# Reshaping a nanobody's interface with an ArsR family regulator

The starting design was a 114-residue nanobody modelled against an ArsR family transcriptional regulator from the Rhizobium/Agrobacterium group.

Target: MKSYTTHWSFDRLEASRVLGVLANPHRLLVLGLLIDEEWDVGRLAKKLKLSQSALSQHLRILRDAHLVSTRRDGQMVYYSSTSPEILHILELLNDDFMPVEERKAVAG

Starting nanobody: QVQLQESGGGLVQAGGSLRLSCAASGSTSSIERMGWYRQAPGKQREFVAISSEKLNVYAGSVKGRFTISRDNAKNTVYLQMNSLEPEDTAVYYCNVGANARKYWGQGTQVTVSA

Here is the predicted structure of the unmutated complex.
């Protein structure tokens, strides 16, 4: 079977899987926090103003996609991310998307 | 676990250069990334640069001026900082990700005078 040749020759299946996981504002915010620091679930839920059950659903999606890691310390479960691909995407988004508050302040 | 030893900070005039180093010891086989964050007075700690086996990533404010590199044999990460500006003044923290943990150095002061 002859594949279509294009300049954009990256692994489309893997990229689509990752981008699909990132296509949620809550999961983008979760990854932004986890790429910088470790967080336990309780503190992360408070930071995001989500119930722990809603946050747990997002964390399961991220964990199943291998974008975050966990460790236990007694009864506490901590999350973090060391994915360089995620960090690279977040920096691209920082470059291309100004925060809404910043745009309104500049425009007003 | 992982112990970090930082060096290379100091006082420099604008336009000058500094090279930061951070050597990791202990359980180093699990290190997935090594890099740098910084915290200026009155500001939140911010990402500067990180190095992994696949790629290096830089904050937009330092691209083209800072270069991160890594010596895997020594488990050491370097930050070459060129064309320094007064806005680069901060405490620079080494950061290492390993085994679902984040390790932080004690920080080294970089001061850039006008």
């Amino acid at each position: 079977m002859k594949s279509y040749t294009t300049h954009w020759s990256f692994d489309r299946l893997e990229a689509s899987r990752v981008l699909g996981v990132l296509a949620n504002p809550h999961r983008l915010l979760v990854l932004g926090l986890l790429i910088d620091e470790e967080w336990d679930v309780g503190r992360l839920a408070k930071k995001l103003k989500l119930s722990q059950s809603a946050l747990s659903q997002h964390l399961r999606i991220l964990r199943d996609a291998h974008l975050v890691s966990t460790r236990r310390d007694g009864q506490m479960v901590y999350y973090s991310s060391t994915s360089p691909e995620i960090l690279h995407i977040l920096e691209l988004l920082n470059d291309d998307f100004m925060p809404v508050e910043e745009r309104k302040a500049v425009a007003g | 676990q992982v112990q970090l030893q930082e060096s290379g900070g100091g006082l420099v005039q604008a336009g000058g250069s500094l090279r930061l180093s951070c050597a990791a010891s202990g359980s180093t086989s699990s290190i997935e990334r090594m890099g740098w964050y910084r915290q200026a007075p009155g500001k939140q700690r911010e990402f500067v640069a990180i190095s992994s086996e696949k790629l290096n990533v830089y904050a937009g404010s330092v691209k083209g001026r800072f270069t991160i590199s890594r010596d895997n044999a020594k488990n050491t990460v370097y930050l070459q900082m060129n064309s320094l500006e007064p806005e680069d003044t901060a405490v620079y923290y080494c950061n290492v990700g390993a085994n679902a943990r984040k390790y932080w150095g004690q920080g080294t002061q970089v001061t850039v005078s006008a």

Numbering runs sequentially along each chain, without an antibody scheme. All structures here were computed, and every verdict on binding is a prediction from a modelled interface, not a measurement.

The nanobody's CDR2 and nearby framework lay along the target helix carrying P84, E85, L87, H88, E91 and D95. CDR1 reached target I35 and T82, while CDR3 met the L34–E38 stretch and the region around R71 and S80. Below, "the template" means the best design up to that point, on which each mutant was built and against which it was judged.

## 1. A100G

Binder A100, in CDR3, hydrogen-bonded through its backbone to target S80. In the presence of A100G, predicted binding appeared diminished, and the model could not place the nanobody reliably. Glycine can make the same backbone bond, so added loop flexibility may have been the cost.

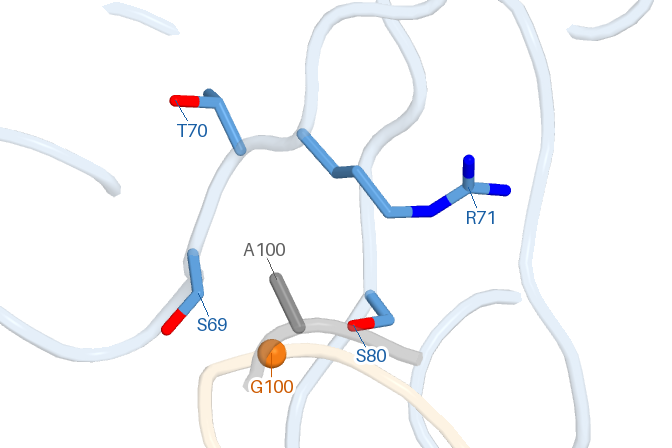
A100G near target S69, T70, R71 and S80, with the old side chain gray, the new one orange and target residues blue. Dashes in these pictures mark polar contacts in a single prediction; only those that persist from model to model count as bonds in the text.

## 2. G97A, A100G, K102H

In CDR3, G97 grazed target T82 and A100 bonded to S80. K102 hydrogen-bonded to the backbone of target L34, I35 and S81, and also engaged E38. Predicted binding improved greatly, and this mutant became the template.

A97 packed against T82, G100 kept the S80 bond, and H102 bonded to the I35 backbone while resting on D36 and E37. Binder I50 also gained contact with target P84, while R33 stopped packing on T82. Since A100G alone had hurt, the gain probably depended on one or both of its companions.

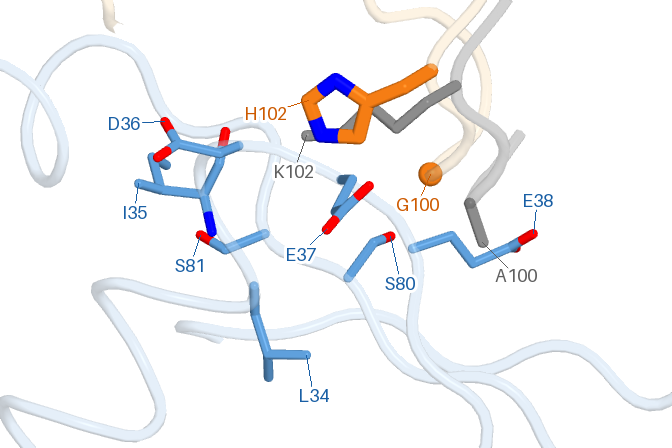
K102H and A100G with target L34 through E38, S80 and S81.

## 3. L55F

Binder L55, in CDR2, rested on target P84. For the L55F mutant, the expected strength of binding grew, and it became the template. The ring covered P84, E85 and H88, although binder I50 lost its P84 contact. A broad aromatic face probably covered this side of the helix better than leucine could.

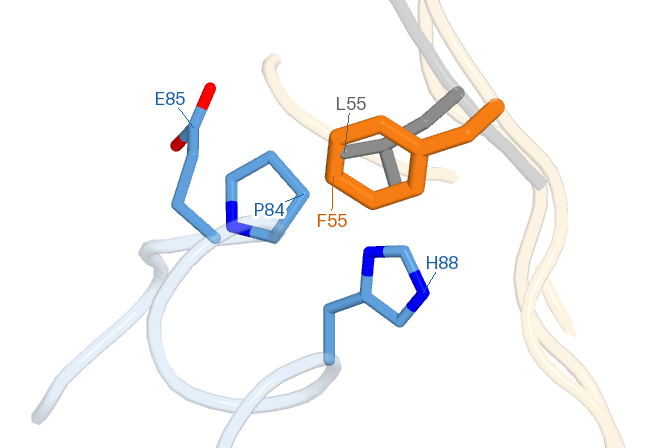
L55F beside target P84, E85 and H88.

## 4. Y58R

Binder Y58, in CDR2, only brushed target E91. Under Y58R, modelled binding was worse. Arginine remained just as peripheral and formed no salt bridge with the glutamate, so the contacts did not explain the loss.

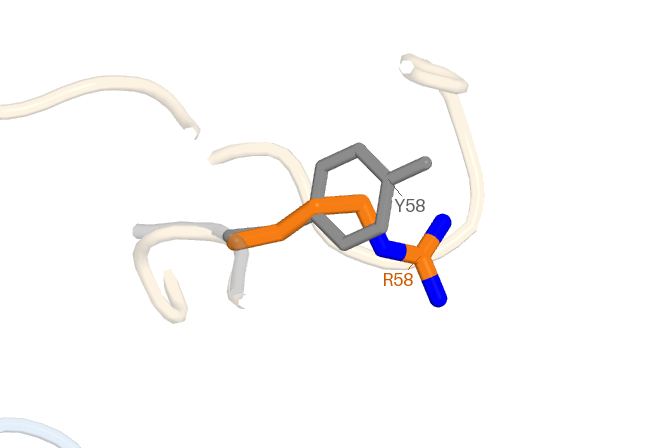
Y58R, with no target residue close enough to draw.

## 5. S52V

Binder S52, in CDR2, sat against target P84. With S52V, predicted binding appeared greatly diminished, and no dependable pose emerged. Valine's branching close to the backbone may have fitted poorly here, or the loop may have needed serine's hydroxyl.

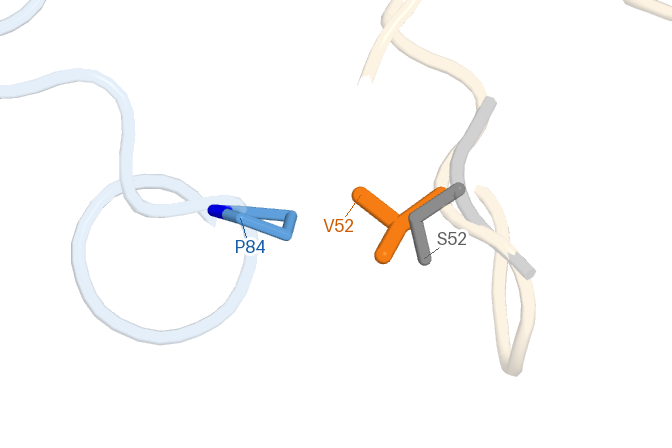
S52V laid onto the template's pose, next to target P84.

## 6. I50F, A97G, R101T

Binder I50 packed against target L87, and A97 against T82. R101 formed a salt bridge with target E38 and lay against the like-charged R71. Computed binding deteriorated sharply.

F50 touched P84 instead of L87, neither G97 nor T101 held a steady contact, and binder G60 lost its backbone bond to target E91. Both CDR3 and the helix-facing side seem to have loosened, but no single substitution could be blamed.

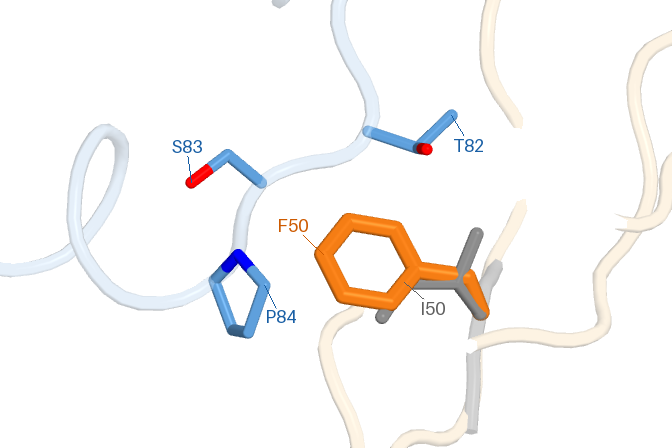
I50F near target T82, S83 and P84, with the template laid onto the new pose.

## 7. R33N, Y58R, A97R

Binder R33, in CDR1, bonded to the backbone of target I35 and T82 and packed against P84 and L87. Y58 skimmed E91, and A97 met T82. For this mutant, predicted binding strength shrank greatly, with no trustworthy placement. Y58R had already hurt alone, and shortening residue 33 or crowding T82 with arginine could have added to the damage.

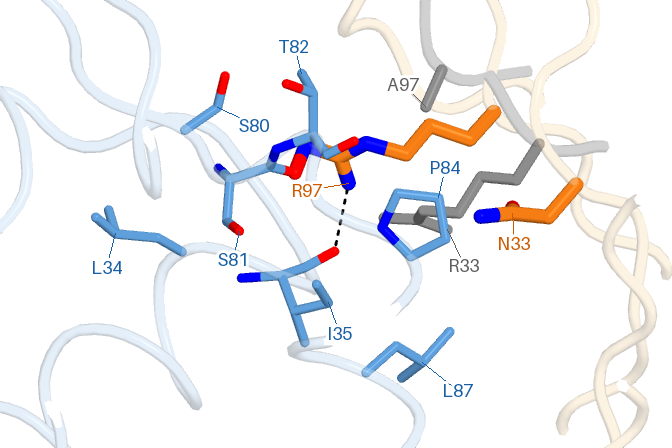
R33N and A97R among target L34, I35, S80 through T82, P84 and L87.

## 8. S52G, A97D, G100W

Binder S52 touched target P84, A97 touched T82, and G100 bonded to S80. Under these substitutions, modelled binding was far worse and the pose was unresolved. A charge against T82, a bulky ring in CDR3 and a looser CDR2 were all plausible causes.

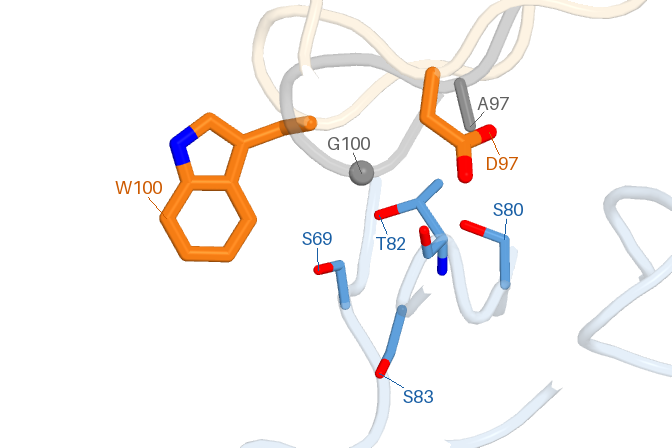
G100W and A97D laid onto the template's pose, near target S69, S80, T82 and S83.

## 9. E32N, Y58N, A97L

Binder E32, in CDR1, hydrogen-bonded to and packed against target T82. A97 shared that threonine, while Y58 lay at the fringe by E91. With these substitutions, predicted binding appeared much weaker, and the model found no convincing arrangement. Leucine may have overfilled the space beside T82, though it was not tested alone.

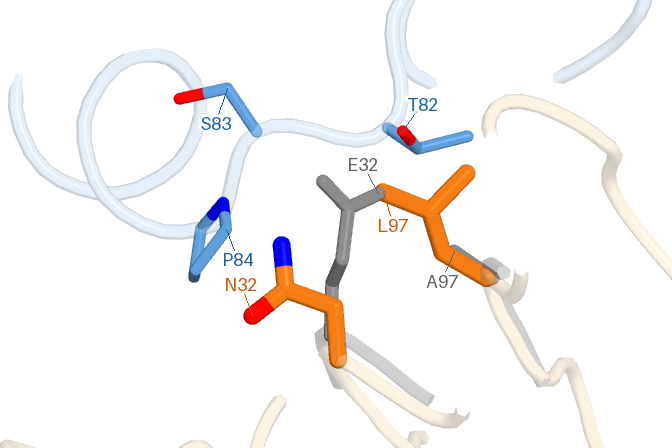
E32N and A97L laid onto the template's pose, near target T82, S83 and P84.

## 10. S52W, V57A, Y58S

Within CDR2, S52 met target P84, V57 lay across L87, H88 and E91, and Y58 hardly reached E91. Expected binding fell far below the template's, leaving no reliable pose. Adding bulk at P84 while trimming the neighbouring side chains may have spoiled the loop's fit along the helix.

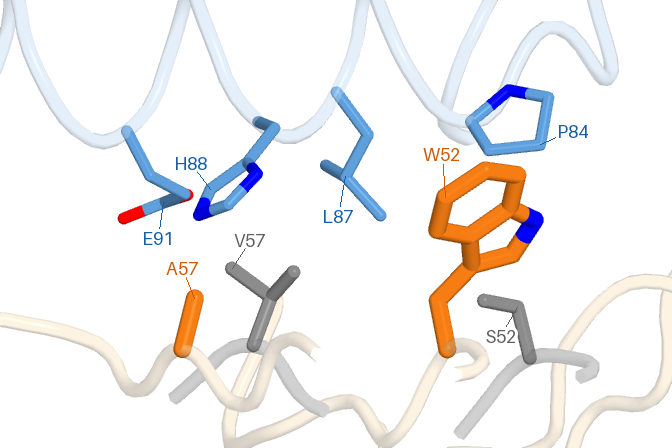
V57A and S52W with target P84, L87, H88 and E91.

## 11. F55I

Binder F55 spanned target P84, E85 and H88. For the F55I mutant, predicted binding strength shrank. Isoleucine kept P84 and H88 but missed E85, while binder I50 regained P84. As with the original leucine, an aliphatic side chain seemed to cover less than the ring.

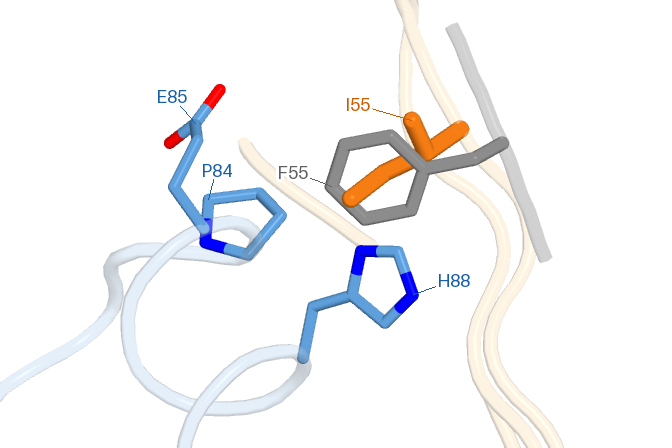
F55I beside target P84, E85 and H88.

## 12. I50L, F55I, R101M

Binder I50 contacted target L87, F55 covered P84, E85 and H88, and R101 paired with E38 while lying against R71. Under these substitutions, computed binding was far worse, and the nanobody's position was uncertain. The drop exceeded that of F55I alone, suggesting a further cost from reshaping residue 50, removing the charge at 101, or both.

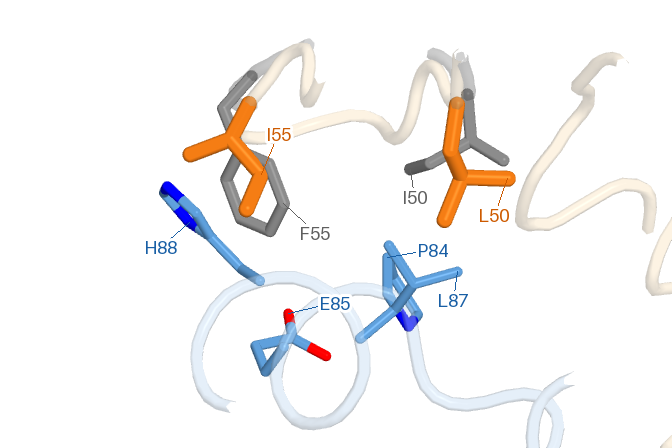
F55I and I50L laid onto the template's pose, with target P84, E85, L87 and H88.

## 13. F55Q

The template's F55 ring lay over target P84, E85 and H88. In the presence of F55Q, predicted binding appeared diminished. Glutamine packed against H88 and hydrogen-bonded to it, but left P84 and E85. The polar bond apparently did not repay the lost coverage.

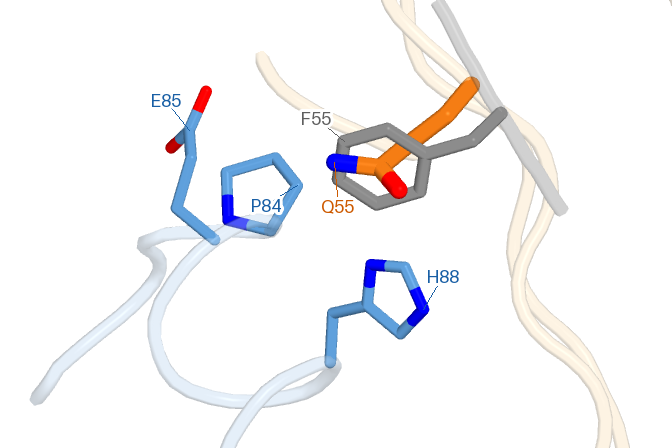
F55Q beside target P84, E85 and H88.

## 14. R33Y

Binder R33 bonded to the backbone of target I35 and T82 and leaned on P84 and L87. With R33Y, modelled binding improved, making this the new template.

Tyrosine packed against T82, P84 and L87. The arginine's hydrogen bonds disappeared, as did the salt bridge from binder R101 to target E38. This largely nonpolar patch probably suited a ring better than a charged group that had to shed water to bind.

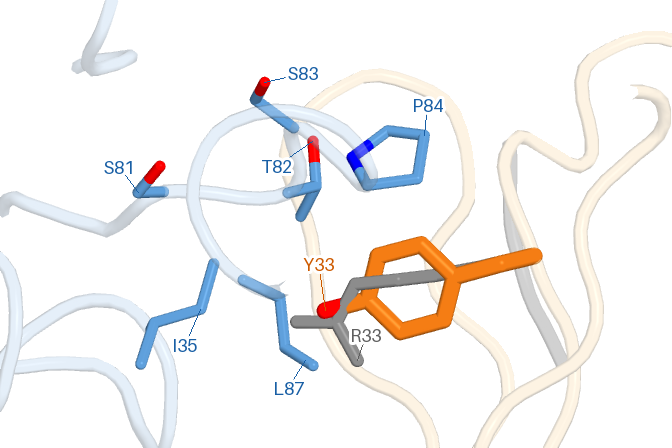
R33Y with target I35, S81 through P84, and L87.

## 15. V57S

Binder V57 packed against target L87, H88 and E91. For the V57S mutant, expected binding strength shrank. Serine touched only H88, to which it hydrogen-bonded, while binder I50 picked up P84. As at position 55, a bond to H88 seemed a poor exchange for broader packing.

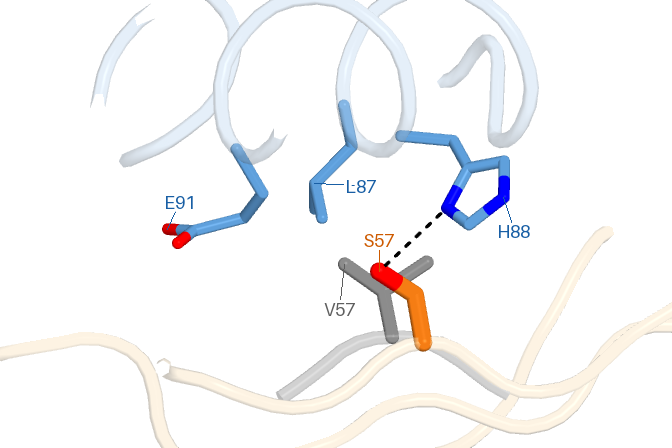
V57S near target L87, H88 and E91.

## 16. E32H, A97W, G100R

Binder E32 now only grazed target T82 and P84, while A97 packed against T82 and G100 bonded to S80. Under these substitutions, predicted binding was much worse, without a credible pose. Tryptophan may have crowded T82, and arginine may have brought unwelcome charge near target R71.

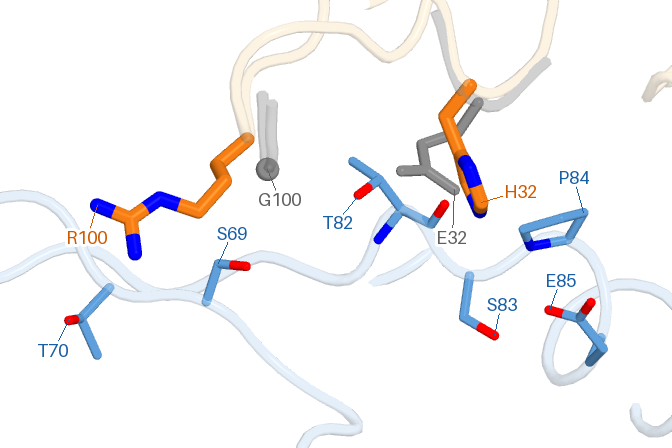
G100R and E32H laid onto the template's pose, near target S69, T70 and T82 through E85.

## 17. Y33R, F55P, R101P

Binder Y33 covered target T82, P84 and L87, F55 covered P84, E85 and H88, and R101 lay against R71. With these substitutions, computed binding appeared severely diminished, and the model settled on no placement. Both favourable rings were gone, and the prolines may also have distorted CDR2 and CDR3.

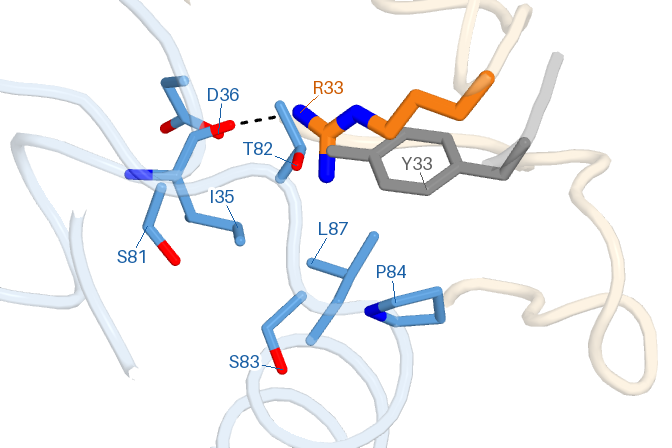
Y33R with target I35, D36, S81 through P84, and L87.

## 18. S52H

Binder S52 still rested on target P84. With S52H, predicted binding deteriorated. Histidine kept that contact and added none, so the contacts offered no clear reason. Serine may simply have fitted best, but size alone was not the explanation, because the smaller valine had cost more on an earlier template.

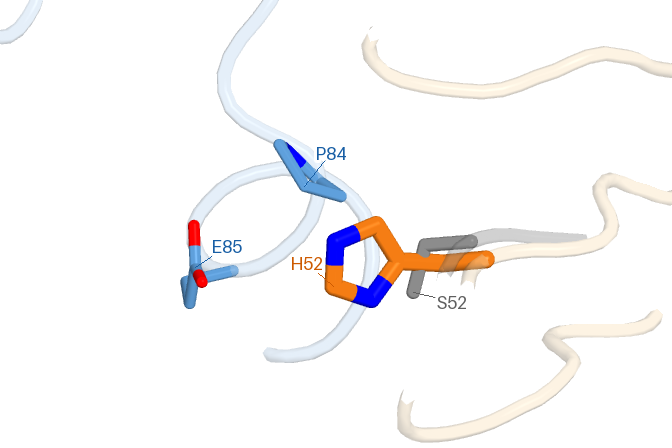
S52H near target P84 and E85.

## 19. Y58F

Binder Y58 remained in glancing contact with target E91. For the Y58F mutant, predicted binding held about steady, and the template was kept. Phenylalanine was equally peripheral, so the hydroxyl seemed dispensable. Given the loss with arginine, the ring may have supported the nanobody's own structure.

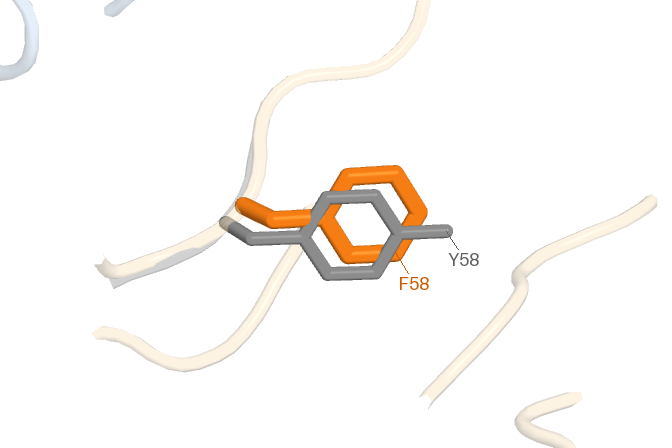
Y58F, with no target residue near enough to show.

## What this target wants from a binder

The best design was mutant 14, carrying R33Y, L55F, G97A, A100G and K102H. Its modelled interface was confident, and its predicted binding was far better than that of the starting design.

Final nanobody: QVQLQESGGGLVQAGGSLRLSCAASGSTSSIEYMGWYRQAPGKQREFVAISSEKFNVYAGSVKGRFTISRDNAKNTVYLQMNSLEPEDTAVYYCNVAANGRHYWGQGTQVTVSA

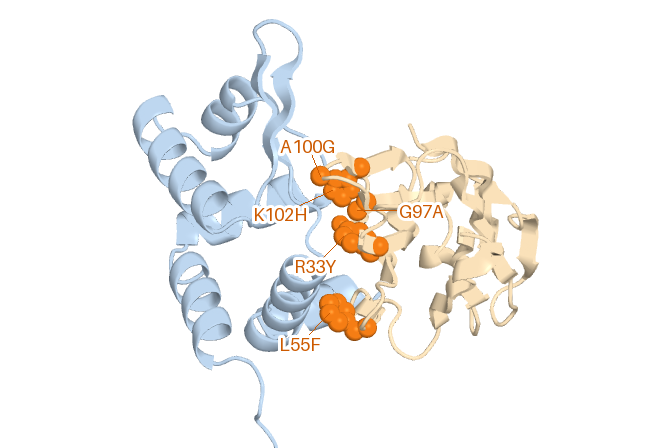
The final complex, with the target pale blue, the binder pale orange and side chains that differ from the start as orange spheres.

The predictions favoured broad packing over target T82, P84, L87 and H88. The clearest evidence was for aromatic rings at binder positions 33 and 55, a nonpolar valine at 57 and serine at 52. Binder F47 and I50 also covered L87, while position 58 accepted either tyrosine or phenylalanine.

In CDR3, the models favoured A97, G100 and H102 as a set, with a small side chain against T82 and hydrogen bonds to target S80 and the I35 and S81 backbone. Binder Y37, R45, G60 and K63 made polar contacts with target D36, E37, E91 and D95 respectively, though none was varied.

The predictions argued against trading packing for a hydrogen bond to H88, putting valine or histidine at 52, or placing arginine at 58. Bulky or charged residues at 97 and 100, and replacements of I50 or R101, appeared only in combinations predicted to bind far worse, so they remained suspect without being individually ruled out.